The target is a DUF309 domain-containing protein from an unclassified member of the Nitrospirota, and the sequence used here may be only one domain of it. The binder is a nanobody, a single antibody domain of 117 residues. Both chains are numbered sequentially from their first residue, so the nanobody positions do not follow an antibody numbering scheme.

Target sequence: MPEEWWDSEWYLYGIDLYNYGYWWECHEVFEGLWHAVGPDSPQGQFLQALIQVAAANLKRLVNASEPASTLSQAALERLQKFSGIYMGVDVAAFTEGVRASFEGSREKPAFIQLVWPETSADL

Starting design sequence: QVQLQESGGGLVQPGGSLRLSCAASGSSLSNYDAGWYRQAPGKQREPVAISKSGGTLEYAEPVKGRFTISRDNAQNKVYLQMNSLKPEDTAVYYCWLLDLDVVEQSWGQGTQVTVSS

Predicted starting complex, target first:
């Protein structure tokens, strides 16, 4: 995986798959990246949280509400290790979206809005 | 909580073979991805072979054709058959599981494999 997340075509593809509801495919893409960056690395731990949210959405889609709740809680706990904008994700905003999705009355999947780096070249 | 114990490591000459075994306790392997990672001195831990719960097998490029991963869900064991060993295969080999229900991993303590003349 490239050092900069915005140069990773696979990461960006995984985010698109996630946002369009292709959570099985998203899980496979992020799992591949997870192995590549190392499961123990900070990037790997963050990817694992995203995999857990995608898996929670899948479980909910097939009406497996207890596994969905277990996965979403594991993801929320893992996301607590991160702050600010990490790998393009506003962690606080995404964490709140996940919480609202699985702990609230609305079952709308949390959306990932990437925050792109400011490019000095545009000046 | 799953406990993992590796065995079968040791010293072997180049071209030799070893078979690693990983015994899992505390849970059934049927709902797990399982595999082997390795870590050579001064290097980061890397995947070697993964046996997905659905039956797909994945191998790191340097070991394709030489290593074979297998599992026995009834005995809760994962194996790595290592043939045509090379000095560059020298590493600590770790058993690894991924619990698919919670997407959480477990690691063994590691077993040393040394390939040296």
């Amino acid at each position: 995986m490239p050092e900069e997340w915005w140069d990773s075509e696979w990461y960006l593809y995984g985010i698109d798959l996630y946002n369009y509801g292709y959570w099985w495919e998203c899980h496979e893409v992020f799992e591949g990246l997870w192995h590549a960056v190392g499961p123990d690395s900070p990037q790997g731990q963050f990817l694992q949280a995203l995999i857990q949210v995608a898996a929670a959405n899948l479980k909910r889609l097939v009406n497996a509400s207890e596994p969905a709740s277990t996965l979403s809680q594991a993801a929320l706990e893992r996301l607590q290790k991160f702050s600010g904008i990490y790998m393009g994700v506003d962690v606080a905003a995404f964490t709140e979206g996940v919480r609202a999705s699985f702990e609230g009355s609305r079952e709308k999947p949390a959306f990932i809005q990437l925050v792109w780096p400011e490019t000095s070249a545009d000046l | 909580q799953v406990q993992l114990q590796e065995s079968g490591g040791g010293l072997v000459q180049p071209g030799g073979s070893l078979r690693l075994s990983c015994a899992a306790s505390g849970s059934s392997l049927s709902n797990y991805d399982a595999g082997w990672y390795r870590q050579a001195p001064g290097k980061q831990r890397e995947p070697v072979a993964i046996s997905k719960s659905g039956g797909t097998l994945e191998y790191a490029e340097p070991v394709k054709g030489r290593f074979t991963i297998s599992r026995d869900n009834a005995q809760n064991k994962v194996y790595l058959q290592m043939n045509s060993l090379k000095p560059e295969d020298t590493a600590v080999y770790y058993c690894w599981l991924l619990d698919l229900d919670v997407v959480e991993q477990s690691w063994g303590q590691g077993t040393q494999v040394t390939v040296s003349s």

All structures and binding effects described here are computed predictions; none has been measured.

In its modelled pose, the starting design sits across a mostly helical face of the target. Three features of that face matter most. One is an acidic patch, E28 and E31. Another is an aromatic and histidine-bearing area, W34 and H35, with P39 and D40 in the loop beside it. The third is a more mixed stretch containing Q48, I51, Q52, L71 and R78. From the nanobody, CDR2 residue K52 forms salt bridges with E28 and E31, while CDR1 residue D33 lies close to E31 with the same negative charge. I50 packs against H35, as does framework residue Y37, which also hydrogen-bonds to H35 and touches P39. CDR3 supplies most of the rest. W96 packs on W34 and H35, and L98 on W34. V102 and V103 hydrogen-bond through their backbones, and V103 also buries its side chain against I51, Q52 and L71. E104 pairs with R78 and hydrogen-bonds to Q48 and Q52. Q105 packs on W34 and P39 and hydrogen-bonds to D40, and framework residue W107 rests on P39.

Each round changes one or more nanobody residues in the best design so far and compares the result with that design.

Round 1 tests I50V. I50, in CDR2, packs its branched hydrocarbon side chain on target H35. Note: I50V is expected to weaken the complex with the target, and the starting design stays in place. The model gives no reliable placement for V50, so its contacts cannot be read. Valine is slightly smaller than isoleucine and equally nonpolar, and nothing in the contacts explains the drop.

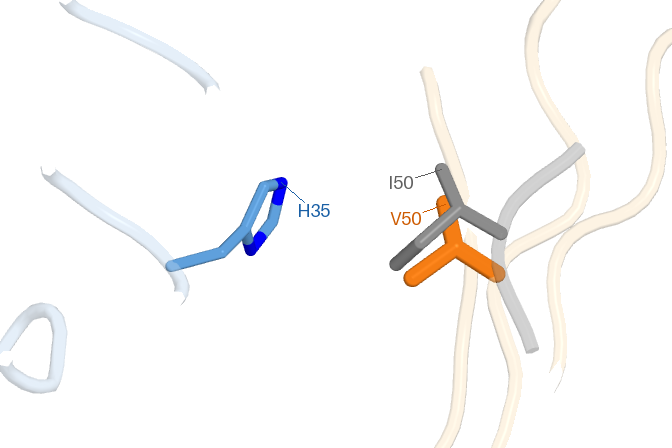
Close-up of I50V beside target residue H35, with the old side chain in gray, the new one in orange and the target in blue. Throughout, dashed lines are the polar contacts of just the one model drawn; the text goes by what most predictions agree on, which may be fewer bonds.

Round 2 tests L98Y in CDR3, where L98 packs on target W34. The L98Y substitution reduces predicted affinity for the target, so leucine is kept. Y98 has no trustworthy position in the model. Tyrosine is larger than leucine and carries a polar hydroxyl, so a plausible inference is that it fits poorly in a space occupied by a compact nonpolar side chain.

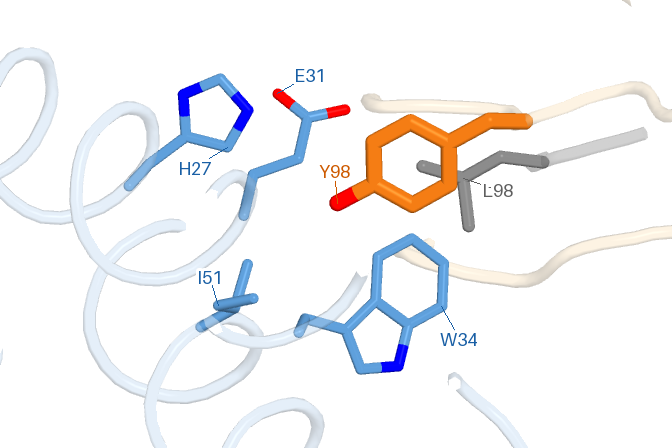
Close-up of L98Y with target residues H27, E31, W34 and I51.

Round 3 combines D33H/I50T/Q105D. D33 sits near E31 with like charge, I50 packs on H35, and Q105 packs on W34 and P39 while hydrogen-bonding to D40. Consider D33H/I50T/Q105D, which tends to worsen binding by a large margin in the predictions; none of the three is carried forward. The new contacts are not resolved with confidence. Q105D places a negative charge where the old residue met D40, also negative, and this may contribute, but the round cannot divide the loss among its three changes.

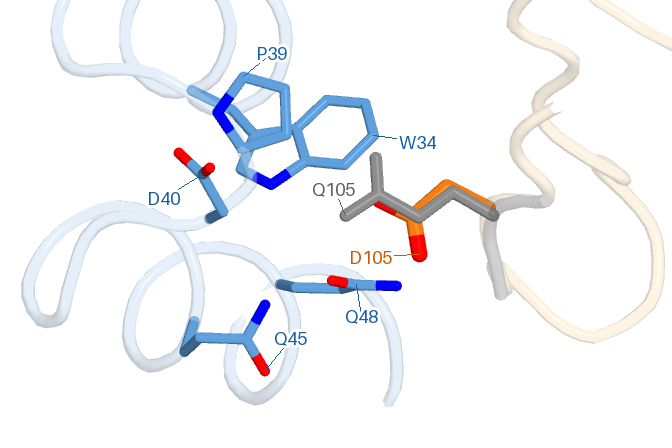
Close-up of Q105D with target residues W34, P39, D40, Q45 and Q48.

Round 4 tests D33Y alone. The old aspartate in CDR1 faces E31, an unfavorable pairing of two negative charges. Seemingly, the D33Y variant's predicted affinity for the target, compared with that of the running best, is much lower, and D33 remains. The modelled pose is too uncertain to show what Y33 touches. The substitution does remove the like charge, so charge alone does not account for the result; the bulk of tyrosine is a possible cause.

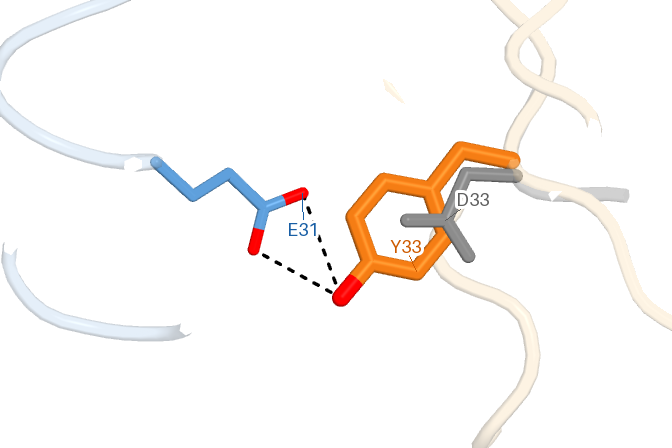
Close-up of D33Y with target residue E31.

Round 5 combines W96I/E104Q/Q105M, all in CDR3. W96 packs on W34 and H35. E104 forms the salt bridge with R78 and hydrogen bonds to Q48 and Q52, and Q105 contacts W34, P39 and D40. Summary line: W96I/E104Q/Q105M and predicted binding to the target. Direction: downward, by a large margin. The best design so far is unchanged. No dependable pose emerges for the new side chains. Together the changes remove an aromatic ring, a negative charge facing R78 and a polar amide, any of which could matter, and the round does not separate them.

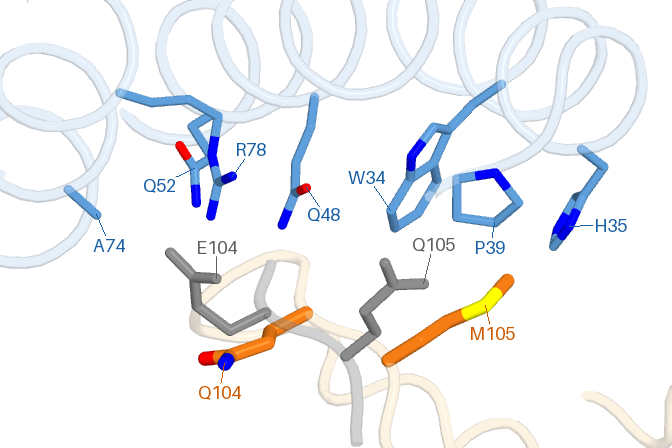
Close-up of Q105M and E104Q with target residues W34, H35, P39, Q48, Q52, A74 and R78.

Round 6 combines D33N/D101I/E104S. D33 lies near E31, D101 makes only light contact with K59 and L71, and E104 holds R78, Q48 and Q52. Predicted binding of the target by this binder after D33N/D101I/E104S deteriorates severely, and all three substitutions are dropped. The replacements cannot be placed with confidence. E104S takes away the charge that pairs with R78, which may be costly, though the other two changes share the round and could also contribute.

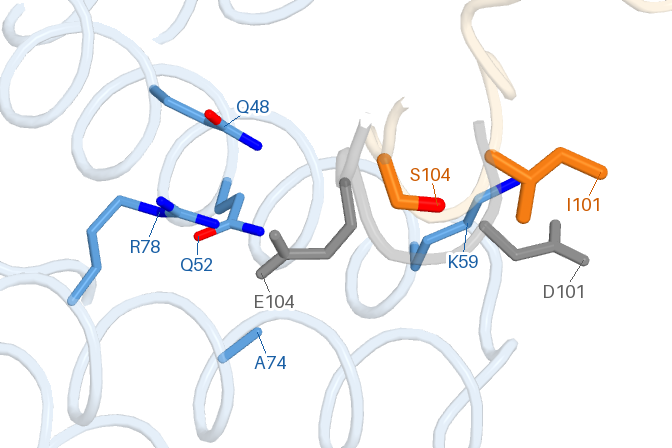
Close-up of E104S and D101I with target residues Q48, Q52, K59, A74 and R78.

Round 7 combines K52E/L98N/V102L. K52 forms salt bridges with E28 and E31, L98 packs on W34, and V102 hydrogen-bonds to Q52 through its backbone. Note: K52E/L98N/V102L is expected to weaken the complex with the target considerably, and the earlier residues are retained. The model does not settle on a credible arrangement. K52E turns an attraction into a likely repulsion by setting a third acid beside E28 and E31; its share of the loss is not isolated from those of L98N and V102L.

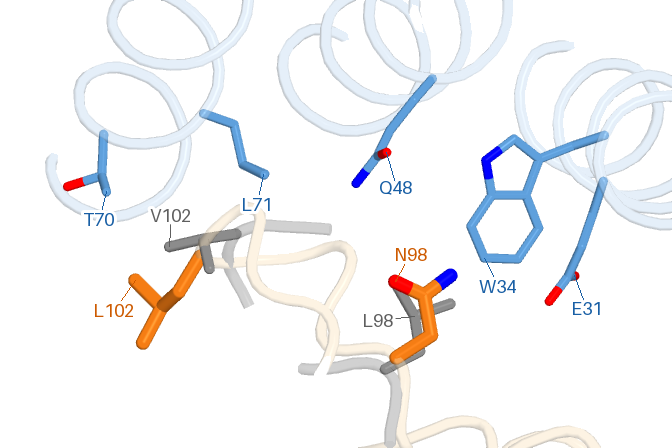
Close-up of V102L and L98N with target residues E31, W34, Q48, T70 and L71.

Round 8 tests E104S by itself. E104, in CDR3, forms a salt bridge with R78 and hydrogen bonds to Q48 and Q52. The E104S substitution greatly reduces predicted affinity for the target, and glutamate stays. The contacts of S104 are not reliably modelled. Serine is short and uncharged, so it cannot replace the salt bridge to R78, which offers a reasonable explanation.

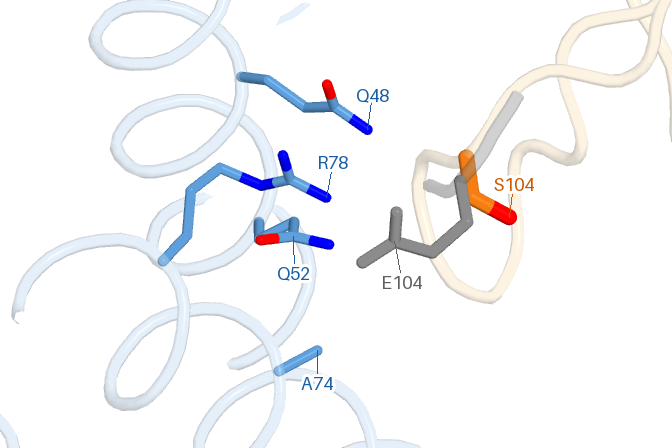
Close-up of E104S with target residues Q48, Q52, A74 and R78.

Round 9 combines I50V/V102I/E104D. I50 packs on H35, V102 offers a backbone hydrogen bond to Q52, and E104 engages R78, Q48 and Q52. Consider I50V/V102I/E104D, which tends to worsen binding strongly according to the predictions; the best design so far is still the starting one. The pose is again too uncertain for contacts to be assigned. Aspartate keeps the negative charge of glutamate but is shorter, so it may reach R78 less well. That remains tentative, since three positions change at once.

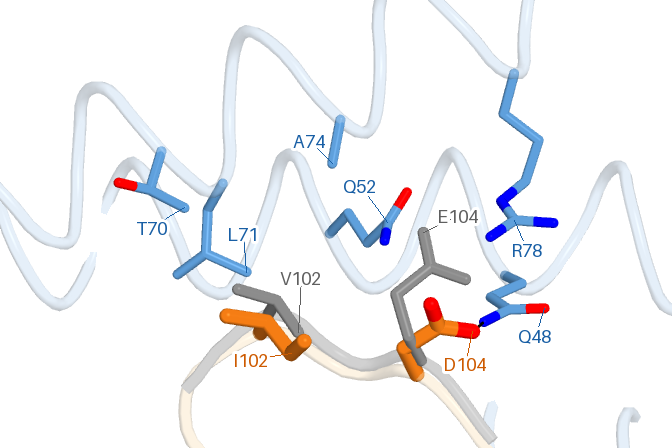
Close-up of E104D and V102I with target residues Q48, Q52, T70, L71, A74 and R78.

Round 10 tests Q105N. Q105, near the end of CDR3, packs on W34 and P39 and hydrogen-bonds to D40. Seemingly, the Q105N variant's predicted affinity for the target, compared with that of the running best, is much higher, and N105 is carried forward. In the new model N105 still packs on W34 but hydrogen-bonds to Q48 instead of D40, and its packing on P39 is gone. Neighboring E104 gives up its own hydrogen bond to Q48. The shorter side chain keeps the amide, so it can still serve a polar partner, and it probably suits the space beside W34 better.

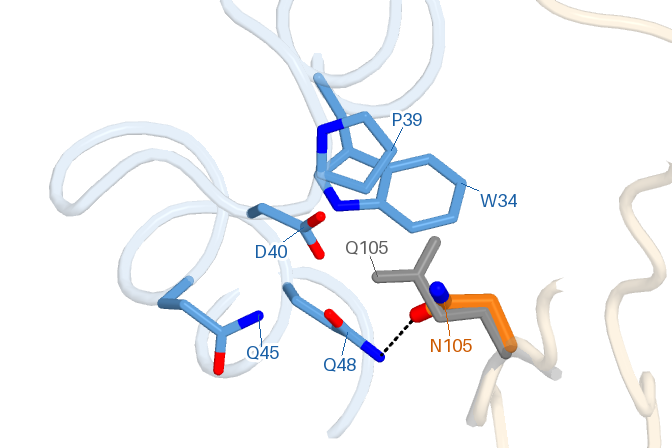
Close-up of Q105N with target residues W34, P39, D40, Q45 and Q48.

Round 11 combines D33N/G54D/T56R. D33 still faces E31 with like charge, while G54 and T56, both in CDR2, have no steady contact with the target. Summary line: D33N/G54D/T56R and predicted binding to the target. Direction: upward, by a clear margin. All three substitutions join N105 in the best design so far. N33 now hydrogen-bonds to E31, and R56 forms a salt bridge with E28, while D54 gains no steady contact. Removing one negative charge and adding a positive one both suit this acidic patch, although the round does not show how much each substitution contributes.

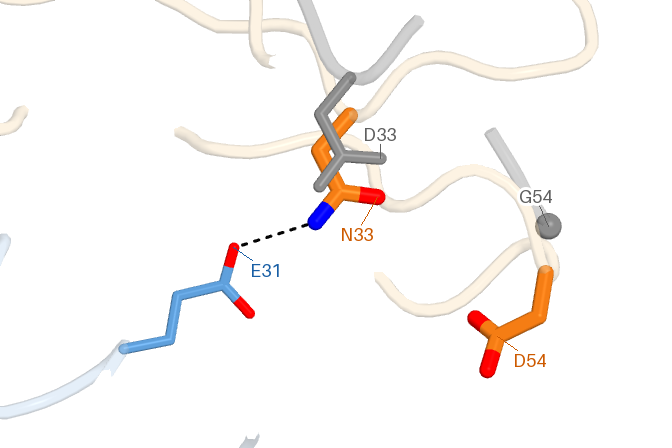
Close-up of D33N and G54D with target residue E31.

Round 12 tests S53F. S53, in CDR2, makes no steady contact with the target. Predicted binding of the target by this binder after S53F remains comparable, and S53 is kept. F53 does find a partner, packing on target W24. An added aromatic contact would often be welcome, but here it brings no clear predicted gain, and the contacts do not say what offsets it.

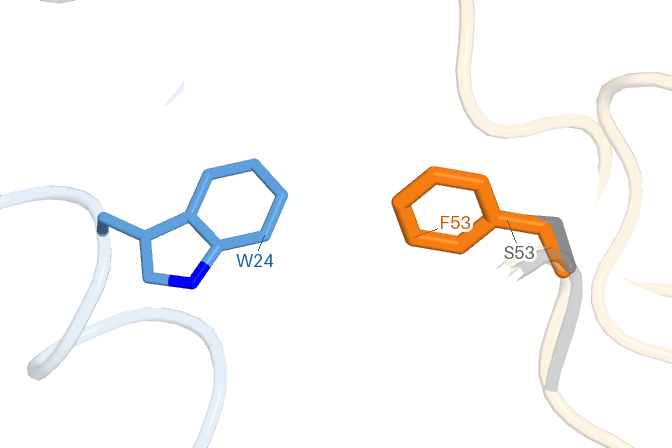
Close-up of S53F with target residue W24.

Round 13 tests W96A. W96, in CDR3, packs on W34 and H35. Note: W96A is expected to weaken the complex with the target by a large margin, so W96 remains. The model offers no dependable pose for the variant. Alanine has neither the ring nor the surface to cover W34 and H35, and the loss of that broad aromatic contact is the likely reason.

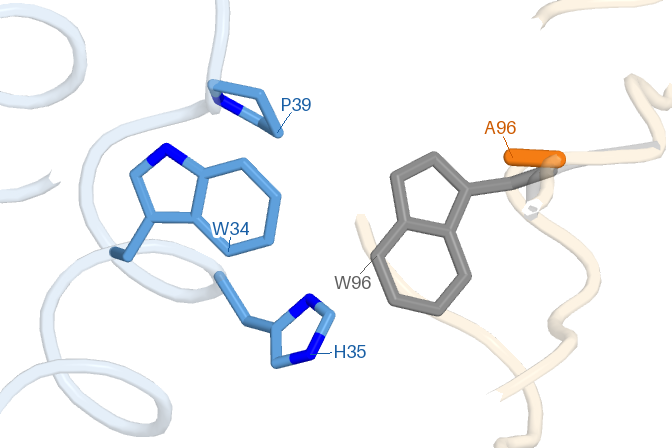
Close-up of W96A, laid onto the earlier design's pose, with target residues W34, H35 and P39.

Round 14 tests E104T. In the best design so far, E104 hydrogen-bonds to Q52 and forms a salt bridge with R78. The E104T substitution reduces predicted affinity for the target, and glutamate is kept. T104 is placed in the model but only grazes Q48, Q52 and R78. Threonine is uncharged and shorter than glutamate, so the missing salt bridge probably explains the decline.

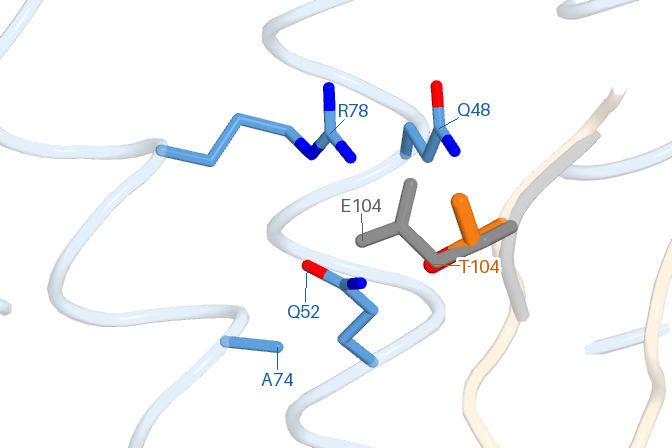
Close-up of E104T with target residues Q48, Q52, A74 and R78.

Round 15 tests W96L at the CDR3 position that packs on W34 and H35. Consider W96L, which tends to worsen binding greatly in the predictions; tryptophan is retained. L96 has no firmly modelled contacts. Leucine is nonpolar and larger than alanine, but it lacks an aromatic ring and the breadth of tryptophan, which suggests that greasiness alone does not meet the need here.

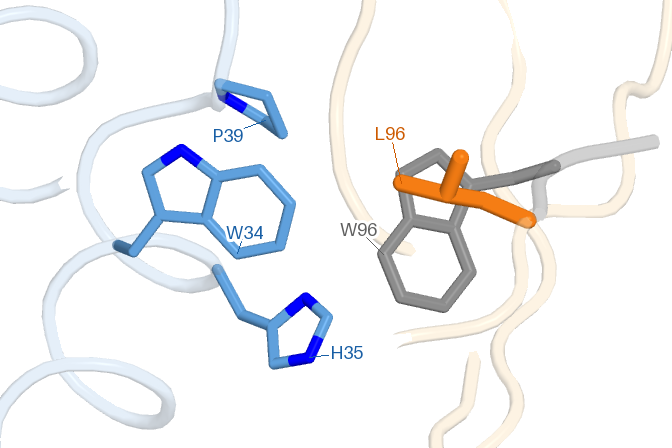
Close-up of W96L with target residues W34, H35 and P39.

Round 16 tests I50T. I50 packs on H35 from CDR2. Seemingly, the I50T variant's predicted affinity for the target, compared with that of the running best, is higher, and T50 is carried forward. The contact list grows shorter, not longer: T50 only brushes H35, and framework residue P47 stops packing there. Contacts therefore do not explain the gain. Threonine is close to valine in size but polar, so polarity near H35 may help, though this remains a guess.

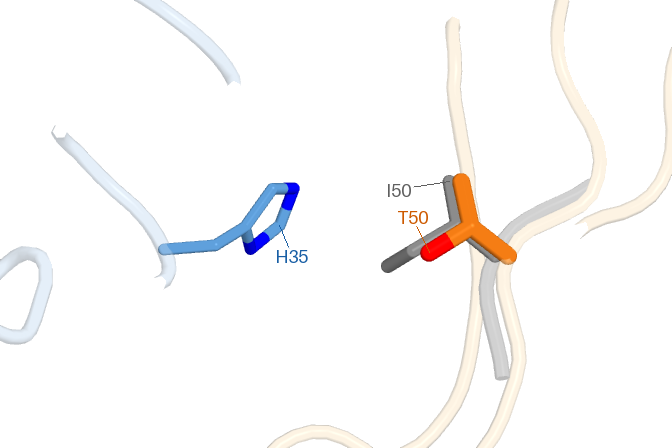
Close-up of I50T with target residue H35.

Round 17 combines N31D/V102T/V103I. N31, in CDR1, has no steady contact with the target. V102 hydrogen-bonds to Q52 through its backbone, and V103 does the same to Q48 and Q52 while packing on I51, Q52 and L71. Summary line: N31D/V102T/V103I and predicted binding to the target. Direction: none. The best design so far stands. D31 remains without a steady contact, and the backbone hydrogen bonds at 102 and 103 persist. I103 packs on I51, Q52 and A55 in place of the earlier set. Similar side-chain sizes and an intact backbone pattern fit the level result.

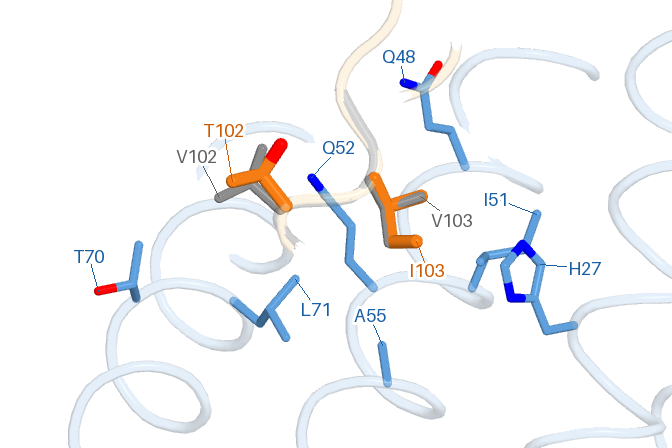
Close-up of V103I and V102T with target residues H27, Q48, I51, Q52, A55, T70 and L71.

Round 18 combines V102S/V103T/E104Q. V102 and V103 supply the backbone hydrogen bonds, V103 adds nonpolar packing, and E104 contacts Q52 and R78. Predicted binding of the target by this binder after V102S/V103T/E104Q deteriorates sharply, and none of the substitutions is kept. The new side chains have no reliable placement. Glutamine is nearly the size of glutamate but has no charge to pair with R78, and threonine is more polar than valine against I51 and L71; either could contribute, and the round does not distinguish them.

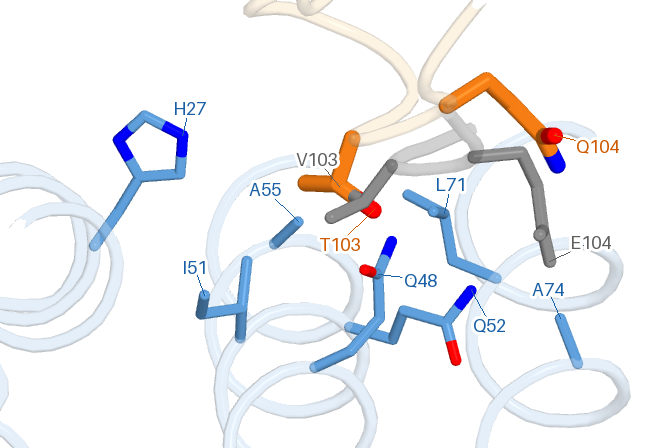
Close-up of V103T and E104Q with target residues H27, Q48, I51, Q52, A55, L71 and A74.

The best design overall is therefore the one reached with I50T. It differs from the starting design by D33N, I50T, G54D, T56R and Q105N, and its predicted binding is far better than that of the start. In its confidently modelled interface, K52 and R56 both form salt bridges with E28, N33 hydrogen-bonds to E31, L98 packs on E31 as well as W34, and W107 adds a hydrogen bond to D40.

Final design sequence: QVQLQESGGGLVQPGGSLRLSCAASGSSLSNYNAGWYRQAPGKQREPVATSKSDGRLEYAEPVKGRFTISRDNAQNKVYLQMNSLKPEDTAVYYCWLLDLDVVENSWGQGTQVTVSS

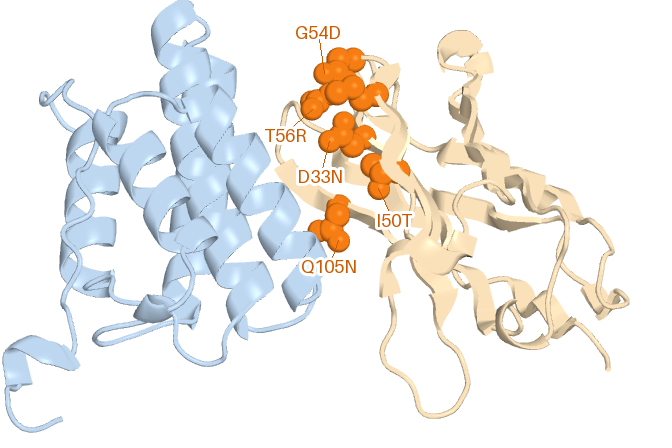
The whole final complex, with the target in pale blue, the binder in pale orange and the side chains that differ from the start shown as orange spheres.

Taken together, the predictions favor a binder that answers each part of this face with a different chemistry. Opposite E28 and E31, they favor positive or neutral polar side chains: K52 and R56 as cations and N33 as a small hydrogen-bonding residue. Added acids facing this patch are best avoided, although K52E is seen only alongside other changes. Bulk at position 33 also looks risky, since tyrosine alone is strongly unfavorable.

Over W34 and H35, position 96 calls for tryptophan. Alanine and leucine each fail badly in the predictions when tested alone, and isoleucine appears only in an unfavorable combination. Position 98 favors leucine over tyrosine. Position 50 tolerates less packing than its neighbors: threonine helps in the later design, whereas valine hurts in the starting one, and the differing backgrounds leave the reason open.

Opposite R78 and Q52, position 104 wants glutamate. Serine and threonine alone both lower predicted binding, and the combinations with glutamine or aspartate do as well, so both charge and length appear to matter. Beside it, position 105 favors asparagine, a short neutral amide that packs on W34 and reaches Q48; aspartate and methionine there occur only in unfavorable combinations. Positions 102 and 103 contribute backbone hydrogen bonds, with a nonpolar side chain at 103 against I51. The pair of threonine at 102 and isoleucine at 103 is tolerated, while other changes at these positions are tested only in mixtures that leave their own effects unresolved. Finally, a new contact is no guarantee of a gain, as F53 on W24 shows; the predictions favor securing the charged and aromatic anchors first.